Student: How does a binder grip a helical site where leucine, isoleucine and valine lie among charged side chains, many of them glutamates? It has to cover the greasy patch without stranding the charges around it. The target is a CopG family ribbon-helix-helix protein from Flavobacterium, and the binder is a nanobody.

Target sequence: MKTVILNVRVSEETRDALIEESSNKGISISENIRAILSNHIKEDIDEENTDFSAFANGFYNSNEFLYLITWIYDKKGQPQDNSEKHILIELKNILLRVIKDNALPKHLIEEFENVLVDLIRVINQYNPGNNQFKFCKLFENESFDYSGFSAHIASKGSITRIYI

Starting nanobody: QVQLQESGGGLVQAGGSLRLSCAASGSVDSINRMGWYRQAPGKEREFVAGITIADRTDYADSVKGRFTISRDNDTVYLQMNSLKPEDTAVYYCAAGDYASKDDWRDMDYWGQGTQVTVSS

In silico complex, binder last:
Amino acid sequence: MKTVILNVRVSEETRDALIEESSNKGISISENIRAILSNHIKEDIDEENTDFSAFANGFYNSNEFLYLITWIYDKKGQPQDNSEKHILIELKNILLRVIKDNALPKHLIEEFENVLVDLIRVINQYNPGNNQFKFCKLFENESFDYSGFSAHIASKGSITRIYI
Amino acid sequence: QVQLQESGGGLVQAGGSLRLSCAASGSVDSINRMGWYRQAPGKEREFVAGITIADRTDYADSVKGRFTISRDNDTVYLQMNSLKPEDTAVYYCAAGDYASKDDWRDMDYWGQGTQVTVSS
Repeated sequence: MKTVILNVRVSEETRDALIEESSNKGISISENIRAILSNHIKEDIDEENTDFSAFANGFYNSNEFLYLITWIYDKKGQPQDNSEKHILIELKNILLRVIKDNALPKHLIEEFENVLVDLIRVINQYNPGNNQFKFCKLFENESFDYSGFSAHIASKGSITRIYI
Repeated sequence: QVQLQESGGGLVQAGGSLRLSCAASGSVDSINRMGWYRQAPGKEREFVAGITIADRTDYADSVKGRFTISRDNDTVYLQMNSLKPEDTAVYYCAAGDYASKDDWRDMDYWGQGTQVTVSS
């Protein structure tokens, strides 16, 4: 891999902050700067480009993914669920594949893990006619980040037919 | 509330192995992650290993390749191999509720701790 040297001017305040941070991490300032820049570029690429590519060519345009997302959004503000147990198990399996795919940003994966907790609870306590989900209650700390997920997906363009 | 019961601590020679167990009981329906922490005398408590409800794992750099976290229902295990004297500490099990932050540093429930002593 070819490498280059970049020369930039930074304020004394920025320099001193980088020195302190690097010392606290036990690494050189050059190592810390390289890590910060690499992580920033990776995060921007993941946020802006990865999800679009995944939706265009893979799992995120699949009938399974659309089924899961439709179900999550149908639950928004409507915690009662009349699904048969085998349907909830199918949703759980799809959700596990979404979590393990690594295509979504970490904070969205964590939202899906919280849906998974709730799904497992309802499956284990399955009671037809009385299943209640918690992830979908409005104005609760444990609520799925519907607006954040919708904004993320809409910015990538490929899921516009899910009108949420 | 959630109660965490640790077991498996003890004295072992350097290079040896121990397996810690942590059984969670009580209101476990909302637990999305469990993990192990340790505190040596005079040091701050530090993260060792964690596992989520989806079996995503994370490890401190100091234990990678030597320690393995695993889960079976509401019980979490820490397999510790190639133990070193610097692994000597009180090991704590912790669990996080999904209503709180999804961060290894912000755990809601803690066990009483189990002593691990690695002799040279």

Tutor: Nothing here is measured, since the structures and all effects on binding come from a model. Numbering runs sequentially along each chain, with no antibody scheme. At the start, the nanobody's CDR2 lays Ile53 across the target's Leu116, Val117 and Ile120, while Asn32 in CDR1 hydrogen-bonds to the target's Asn114. Each variant is compared with the parent, meaning the best design so far.

Student: In CDR1, Asp29 rests against the target's Arg121 and hydrogen-bonds to its Gln125. What does Asp29 to Arg do?

Tutor: Predicted affinity is far lower, and the model cannot place the variant reliably. The likely trouble is that a short acid beside the target's arginine becomes a long cation that repels it. Asp29 stays.

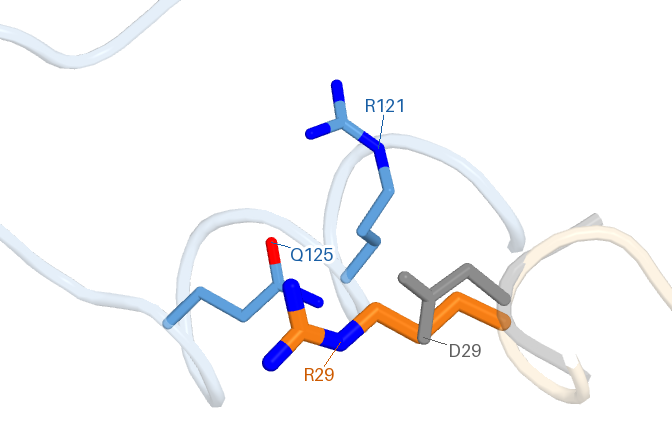
Asp29 to Arg, overlaid on the parent's pose, with the old side chain gray, the new one orange and target residues Arg121 and Gln125 blue. Only one of the repeated predictions is pictured each time, with dashes for its possible hydrogen bonds; a bond that most other predictions lack is treated as absent in the text.

Student: Arg56 in CDR2 lies against the target's Ile109 and forms a salt bridge with its Glu113. What about Arg56 to Leu?

Tutor: That variant scores far below the parent and has no dependable binding geometry. Leucine could suit Ile109, but it offers Glu113 no partner, which is probably the costly loss.

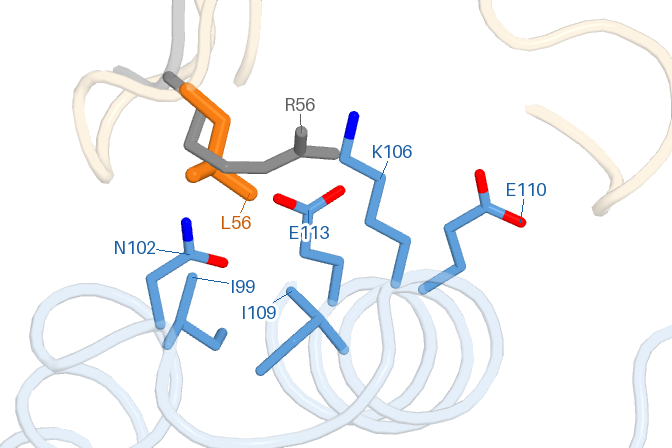
Arg56 to Leu, with target residues including Ile109, Glu110 and Glu113.

Student: Asp102 in CDR3 has no lasting contact with the target. How does Asp102 to Asn fare?

Tutor: It is predicted to strengthen binding, and the variant becomes the parent. Asn102 has no lasting contact either, so its own contacts give no explanation. Removing a negative charge may help the loop approach this glutamate-rich surface.

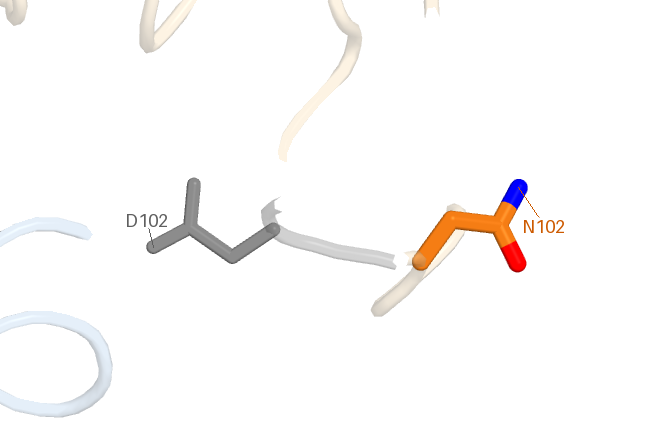
Asp102 to Asn, with the old binder overlaid on the new pose and no target residue near enough to draw.

Student: In this parent, the binder's Lys101 forms a salt bridge with target Glu111, touches Asn141 and Glu142, and hydrogen-bonds to the backbone of Ser143. What happens with Lys101 to Tyr?

Tutor: The variant is expected to be a weaker binder, so lysine is kept. Tyrosine holds no steady contact, although the binder's Asn102 now meets the target's Glu110. That gain apparently cannot replace an amine able to pair with an acid and donate a hydrogen bond.

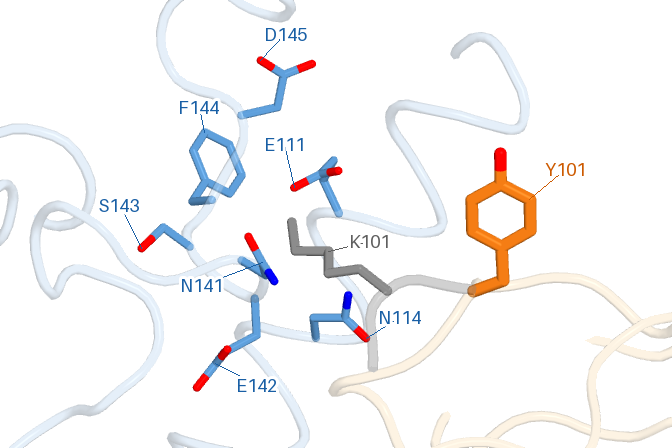
Lys101 to Tyr, with target residues including Glu111, Asn141, Glu142 and Ser143.

Student: Thr52 in CDR2 sits against the target's Glu113 and hydrogen-bonds to it. And Thr52 to Gln?

Tutor: By the model, it is far less likely to bind, and no convincing complex emerges. Glutamine can donate a hydrogen bond too, but its longer reach probably puts the donor out of position.

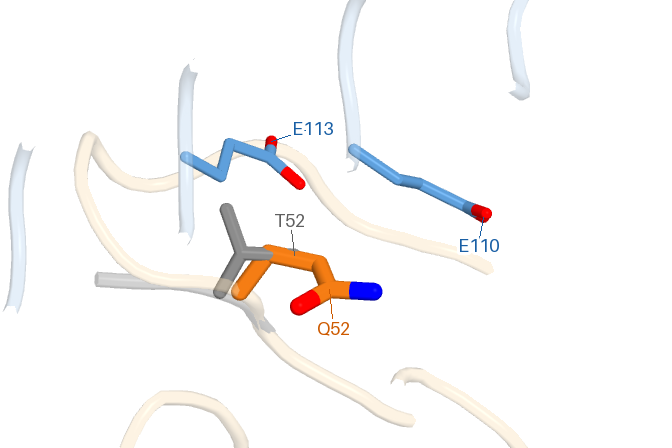
Thr52 to Gln, with target residues Glu110 and Glu113.

Student: Back at the binder's contact with target Ile109 and Glu113, what does Arg56 to Gln give?

Tutor: Much lower predicted affinity, with the nanobody's placement left uncertain. Glutamine is polar but shorter and neutral, which suggests that hydrogen-bonding ability alone cannot stand in for arginine's reach and charge.

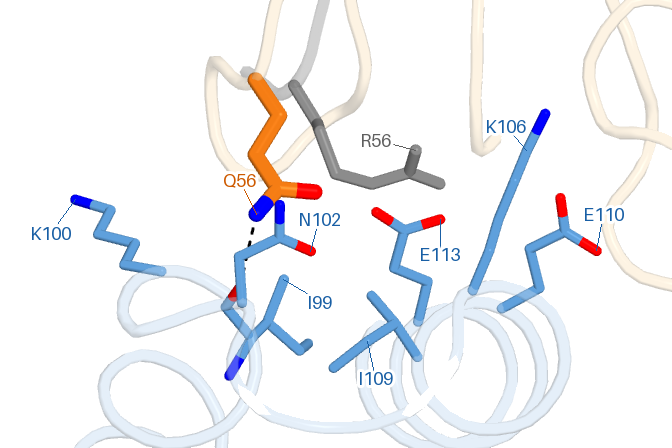
Arg56 to Gln, with target residues including Lys106, Ile109 and Glu113.

Student: Ile31 in CDR1 only grazes the target's Val117. What comes of Ile31 to Thr?

Tutor: It scores below the parent and is set aside. Threonine still grazes Val117, while the binder's Lys101 loses touch with the target's Asn141. These small shifts give no clear cause, though a larger hydrophobic residue may support the loop's shape.

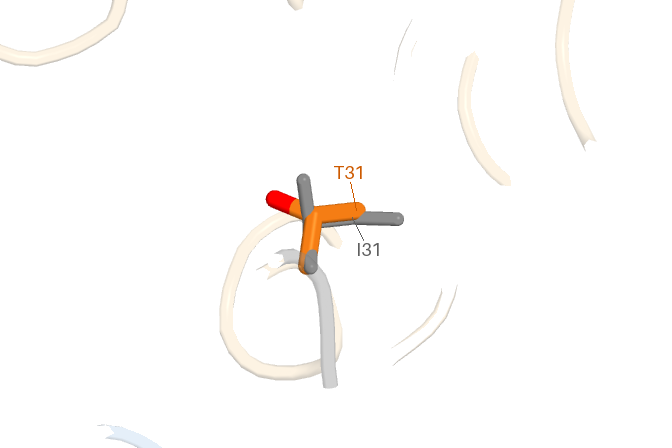
Ile31 to Thr, with no target residue near enough to draw.

Student: What about Arg56 to Glu, replacing the arginine that meets the target's Ile109 and Glu113?

Tutor: The mutation is predicted to weaken binding greatly, and the model settles on no trustworthy arrangement. An acid facing Glu113 would presumably turn attraction into repulsion.

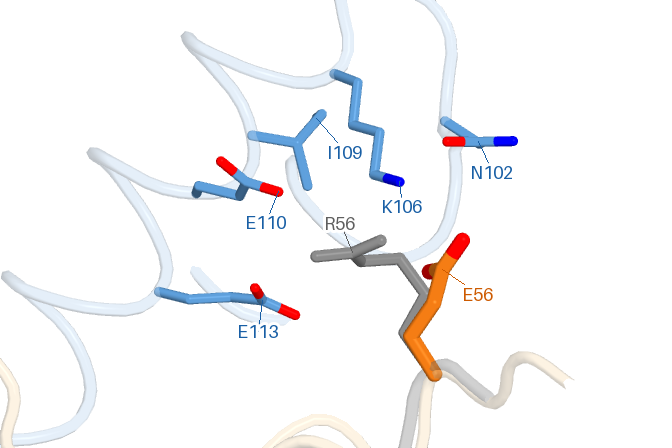
Arg56 to Glu, overlaid on the parent's pose, with target residues including Ile109, Glu110 and Glu113.

Student: Ala54 in CDR2 nestles against the target's Ile99 and Glu113 in this parent. How does Ala54 to Ile compare?

Tutor: It is expected to be a far weaker binder, with no well-defined complex. More hydrophobic surface could suit Ile99 in principle, but there may be room for little beyond alanine's methyl group.

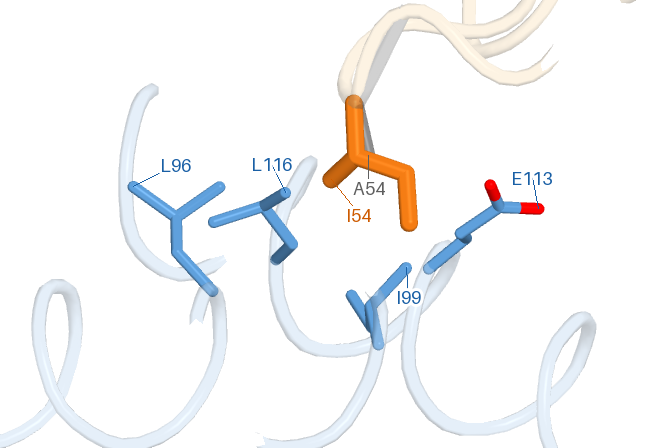
Ala54 to Ile, overlaid on the parent's pose, with target residues Leu96, Ile99, Glu113 and Leu116.

Student: And Ile31 to Phe, where the binder lightly brushes the target's Val117?

Tutor: Predicted affinity is about the same, and the parent stands. Phenylalanine also just brushes Val117, while the binder's Tyr98 and Lys101 lose contact with the target's Val117 and Asn141, respectively. The position seems to tolerate another large hydrophobic group without profiting from it.

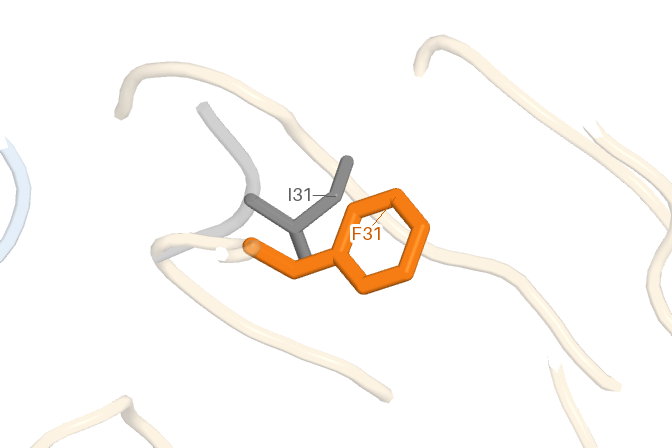
Ile31 to Phe, with no target residue close enough to appear.

Student: What does Ala54 to Leu do to the binder's fit against target Ile99 and Glu113?

Tutor: That variant scores far below the parent and cannot be positioned with confidence. Leucine branches farther from the backbone than isoleucine does, so their shared bulk is the likelier problem. Alanine remains.

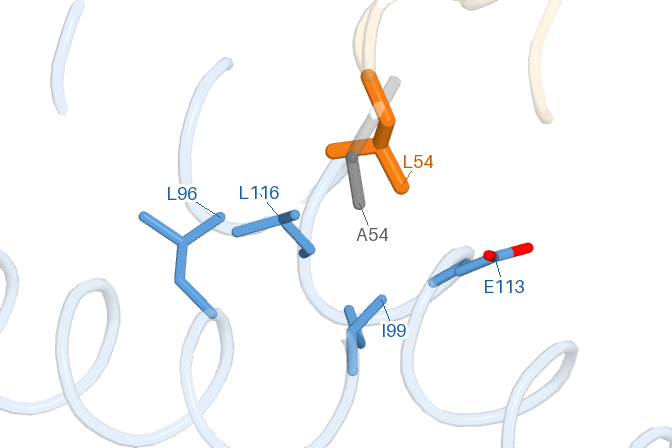
Ala54 to Leu, with target residues Leu96, Ile99, Glu113 and Leu116.

Student: The binder's Thr52 still hydrogen-bonds to the target's Glu113. What happens with Thr52 to Asn?

Tutor: Predicted affinity is much lower, and the bound geometry is unresolved. Asparagine is shorter than glutamine, yet its flat amide probably cannot reproduce the placement of threonine's hydroxyl and methyl groups.

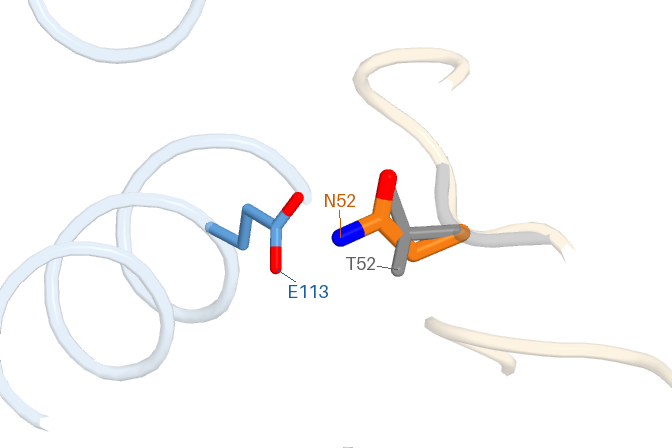
Thr52 to Asn, overlaid on the parent's pose, with target residue Glu113.

Student: Tyr98 in CDR3 lies against the target's Asn114, Val117 and Glu142. What about Tyr98 to Met?

Tutor: This is expected to be a stronger binder and becomes the parent, carrying Asn102 along. Met98 keeps those neighbors and adds a backbone hydrogen bond with Asn114, although the binder's Lys101 loses contact with the target's Asn141. A slimmer, flexible side chain may let the backbone settle into hydrogen-bonding position.

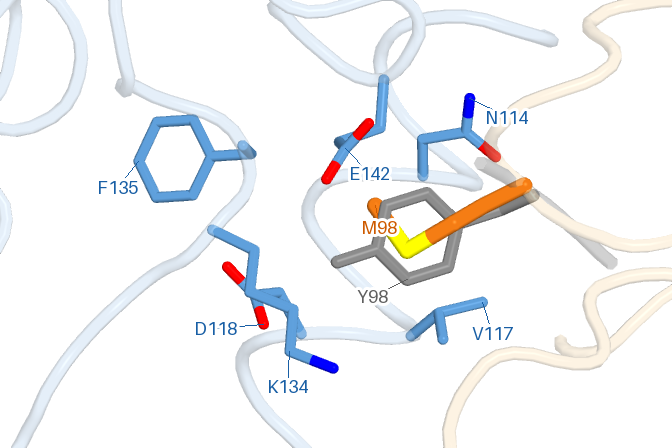
Tyr98 to Met, with target residues including Asn114, Val117 and Glu142.

Student: How does Thr52 to Gly fare, at the binder's hydrogen bond to target Glu113?

Tutor: The model finds it far less likely to bind and offers no reliable complex. Glycine removes the hydroxyl and the packing surface, and may loosen the loop. Taken with the amides, this points to a need for threonine's particular shape.

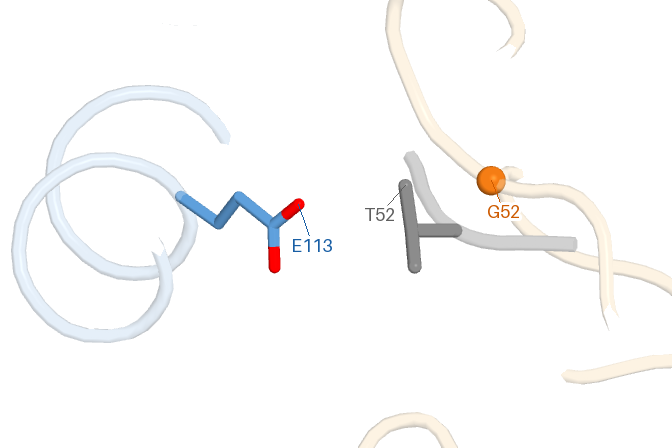
Thr52 to Gly, with target residue Glu113.

Student: Asp103 in CDR3 makes no persistent contact with the target. What does Asp103 to Gly do?

Tutor: It scores above the parent and is carried forward with Met98 and Asn102. Gly103 only skims the target's Glu110, too little to explain the gain. Losing an acid near that glutamate may ease repulsion, or glycine may let the loop bend more comfortably.

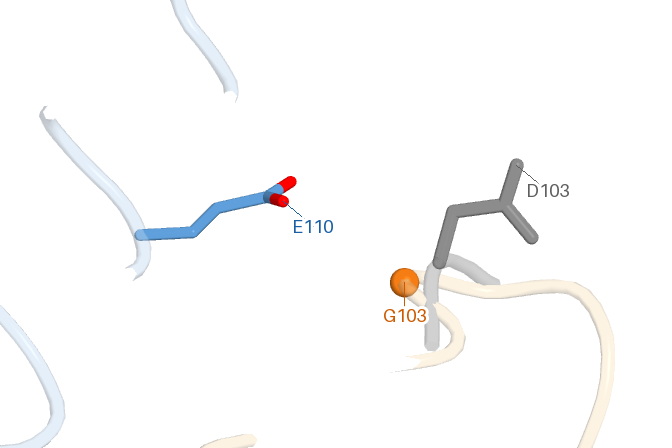
Asp103 to Gly, with target residue Glu110.

Student: Ala99 in CDR3 just reaches the target's Asn141 and Glu142. And Ala99 to Ser?

Tutor: The variant scores about level with the parent, which keeps its alanine. Serine makes the same faint contacts, and its hydroxyl apparently finds nothing useful to do.

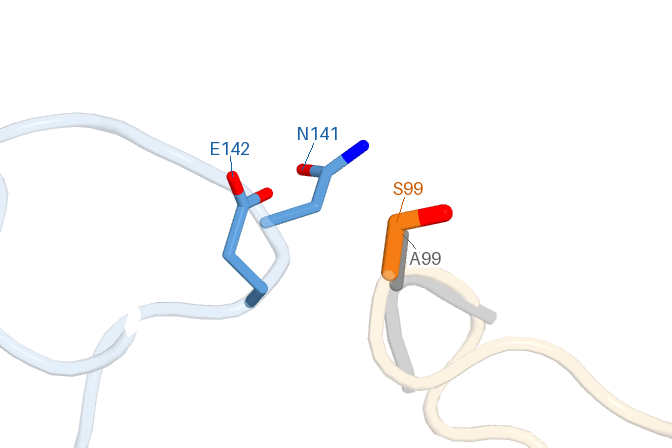
Ala99 to Ser, with target residues Asn141 and Glu142.

Student: The binder's Arg56 now forms salt bridges with target Glu110 and Glu113, lies along Ile109 and sits near the like charge of Lys106. What comes of Arg56 to Tyr?

Tutor: It is predicted to weaken binding sharply, leaving no credible bound arrangement. Tyrosine is large and can donate a hydrogen bond, but like every replacement tried here it lacks the positive charge that those glutamates probably need.

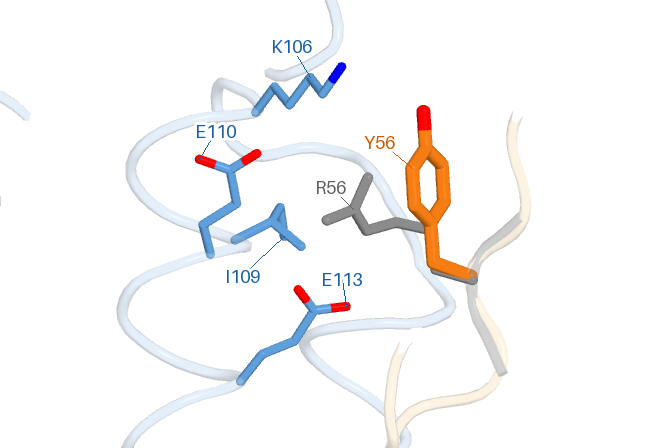
Arg56 to Tyr, overlaid on the parent's pose, with target residues Lys106, Ile109, Glu110 and Glu113.

Student: Which design comes out best overall?

Tutor: The one combining Tyr98 to Met, Asp102 to Asn and Asp103 to Gly, all in CDR3. Its predicted affinity is far higher than the starting nanobody's, and the model is confident of its interface.

Final nanobody: QVQLQESGGGLVQAGGSLRLSCAASGSVDSINRMGWYRQAPGKEREFVAGITIADRTDYADSVKGRFTISRDNDTVYLQMNSLKPEDTAVYYCAAGDMASKNGWRDMDYWGQGTQVTVSS

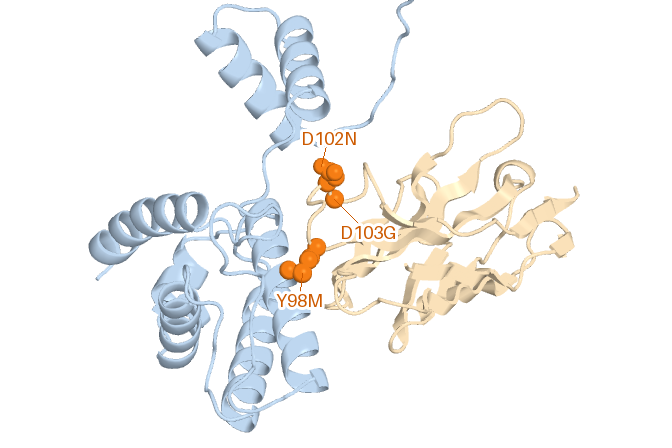
The whole final complex, with the target pale blue, the binder pale orange and side chains that differ from the start as orange spheres.

Student: So what does this target want from a binder?

Tutor: The predictions favor a closely fitted CDR2. Thr52 supplies a compact hydrogen-bond donor for the target's Glu113, Ala54 stays small beside its Ile99, and Arg56 brings a long cation to its Glu110 and Glu113. Ile53 covers the target's hydrophobic Leu116, Val117 and Ile120, though no variant tests it. Also untested are the binder's Asn32, hydrogen-bonded to target Asn114, and its Asp58, paired with target Lys106 in the final complex.

Around that core, the predictions favor an acid at binder position 29 beside target Arg121, a large hydrophobic residue at binder position 31, and Lys101 paired with target Glu111. Elsewhere in CDR3 they prefer flexible Met98 against target Asn114 and Glu142, and neutral residues at 102 and 103. In the binder, they argue against adding bulk at 54, replacing Thr52, giving up the positive charge at 56 or 101, reversing the charge at 29, and leaving spare acids in CDR3 near the target's glutamates.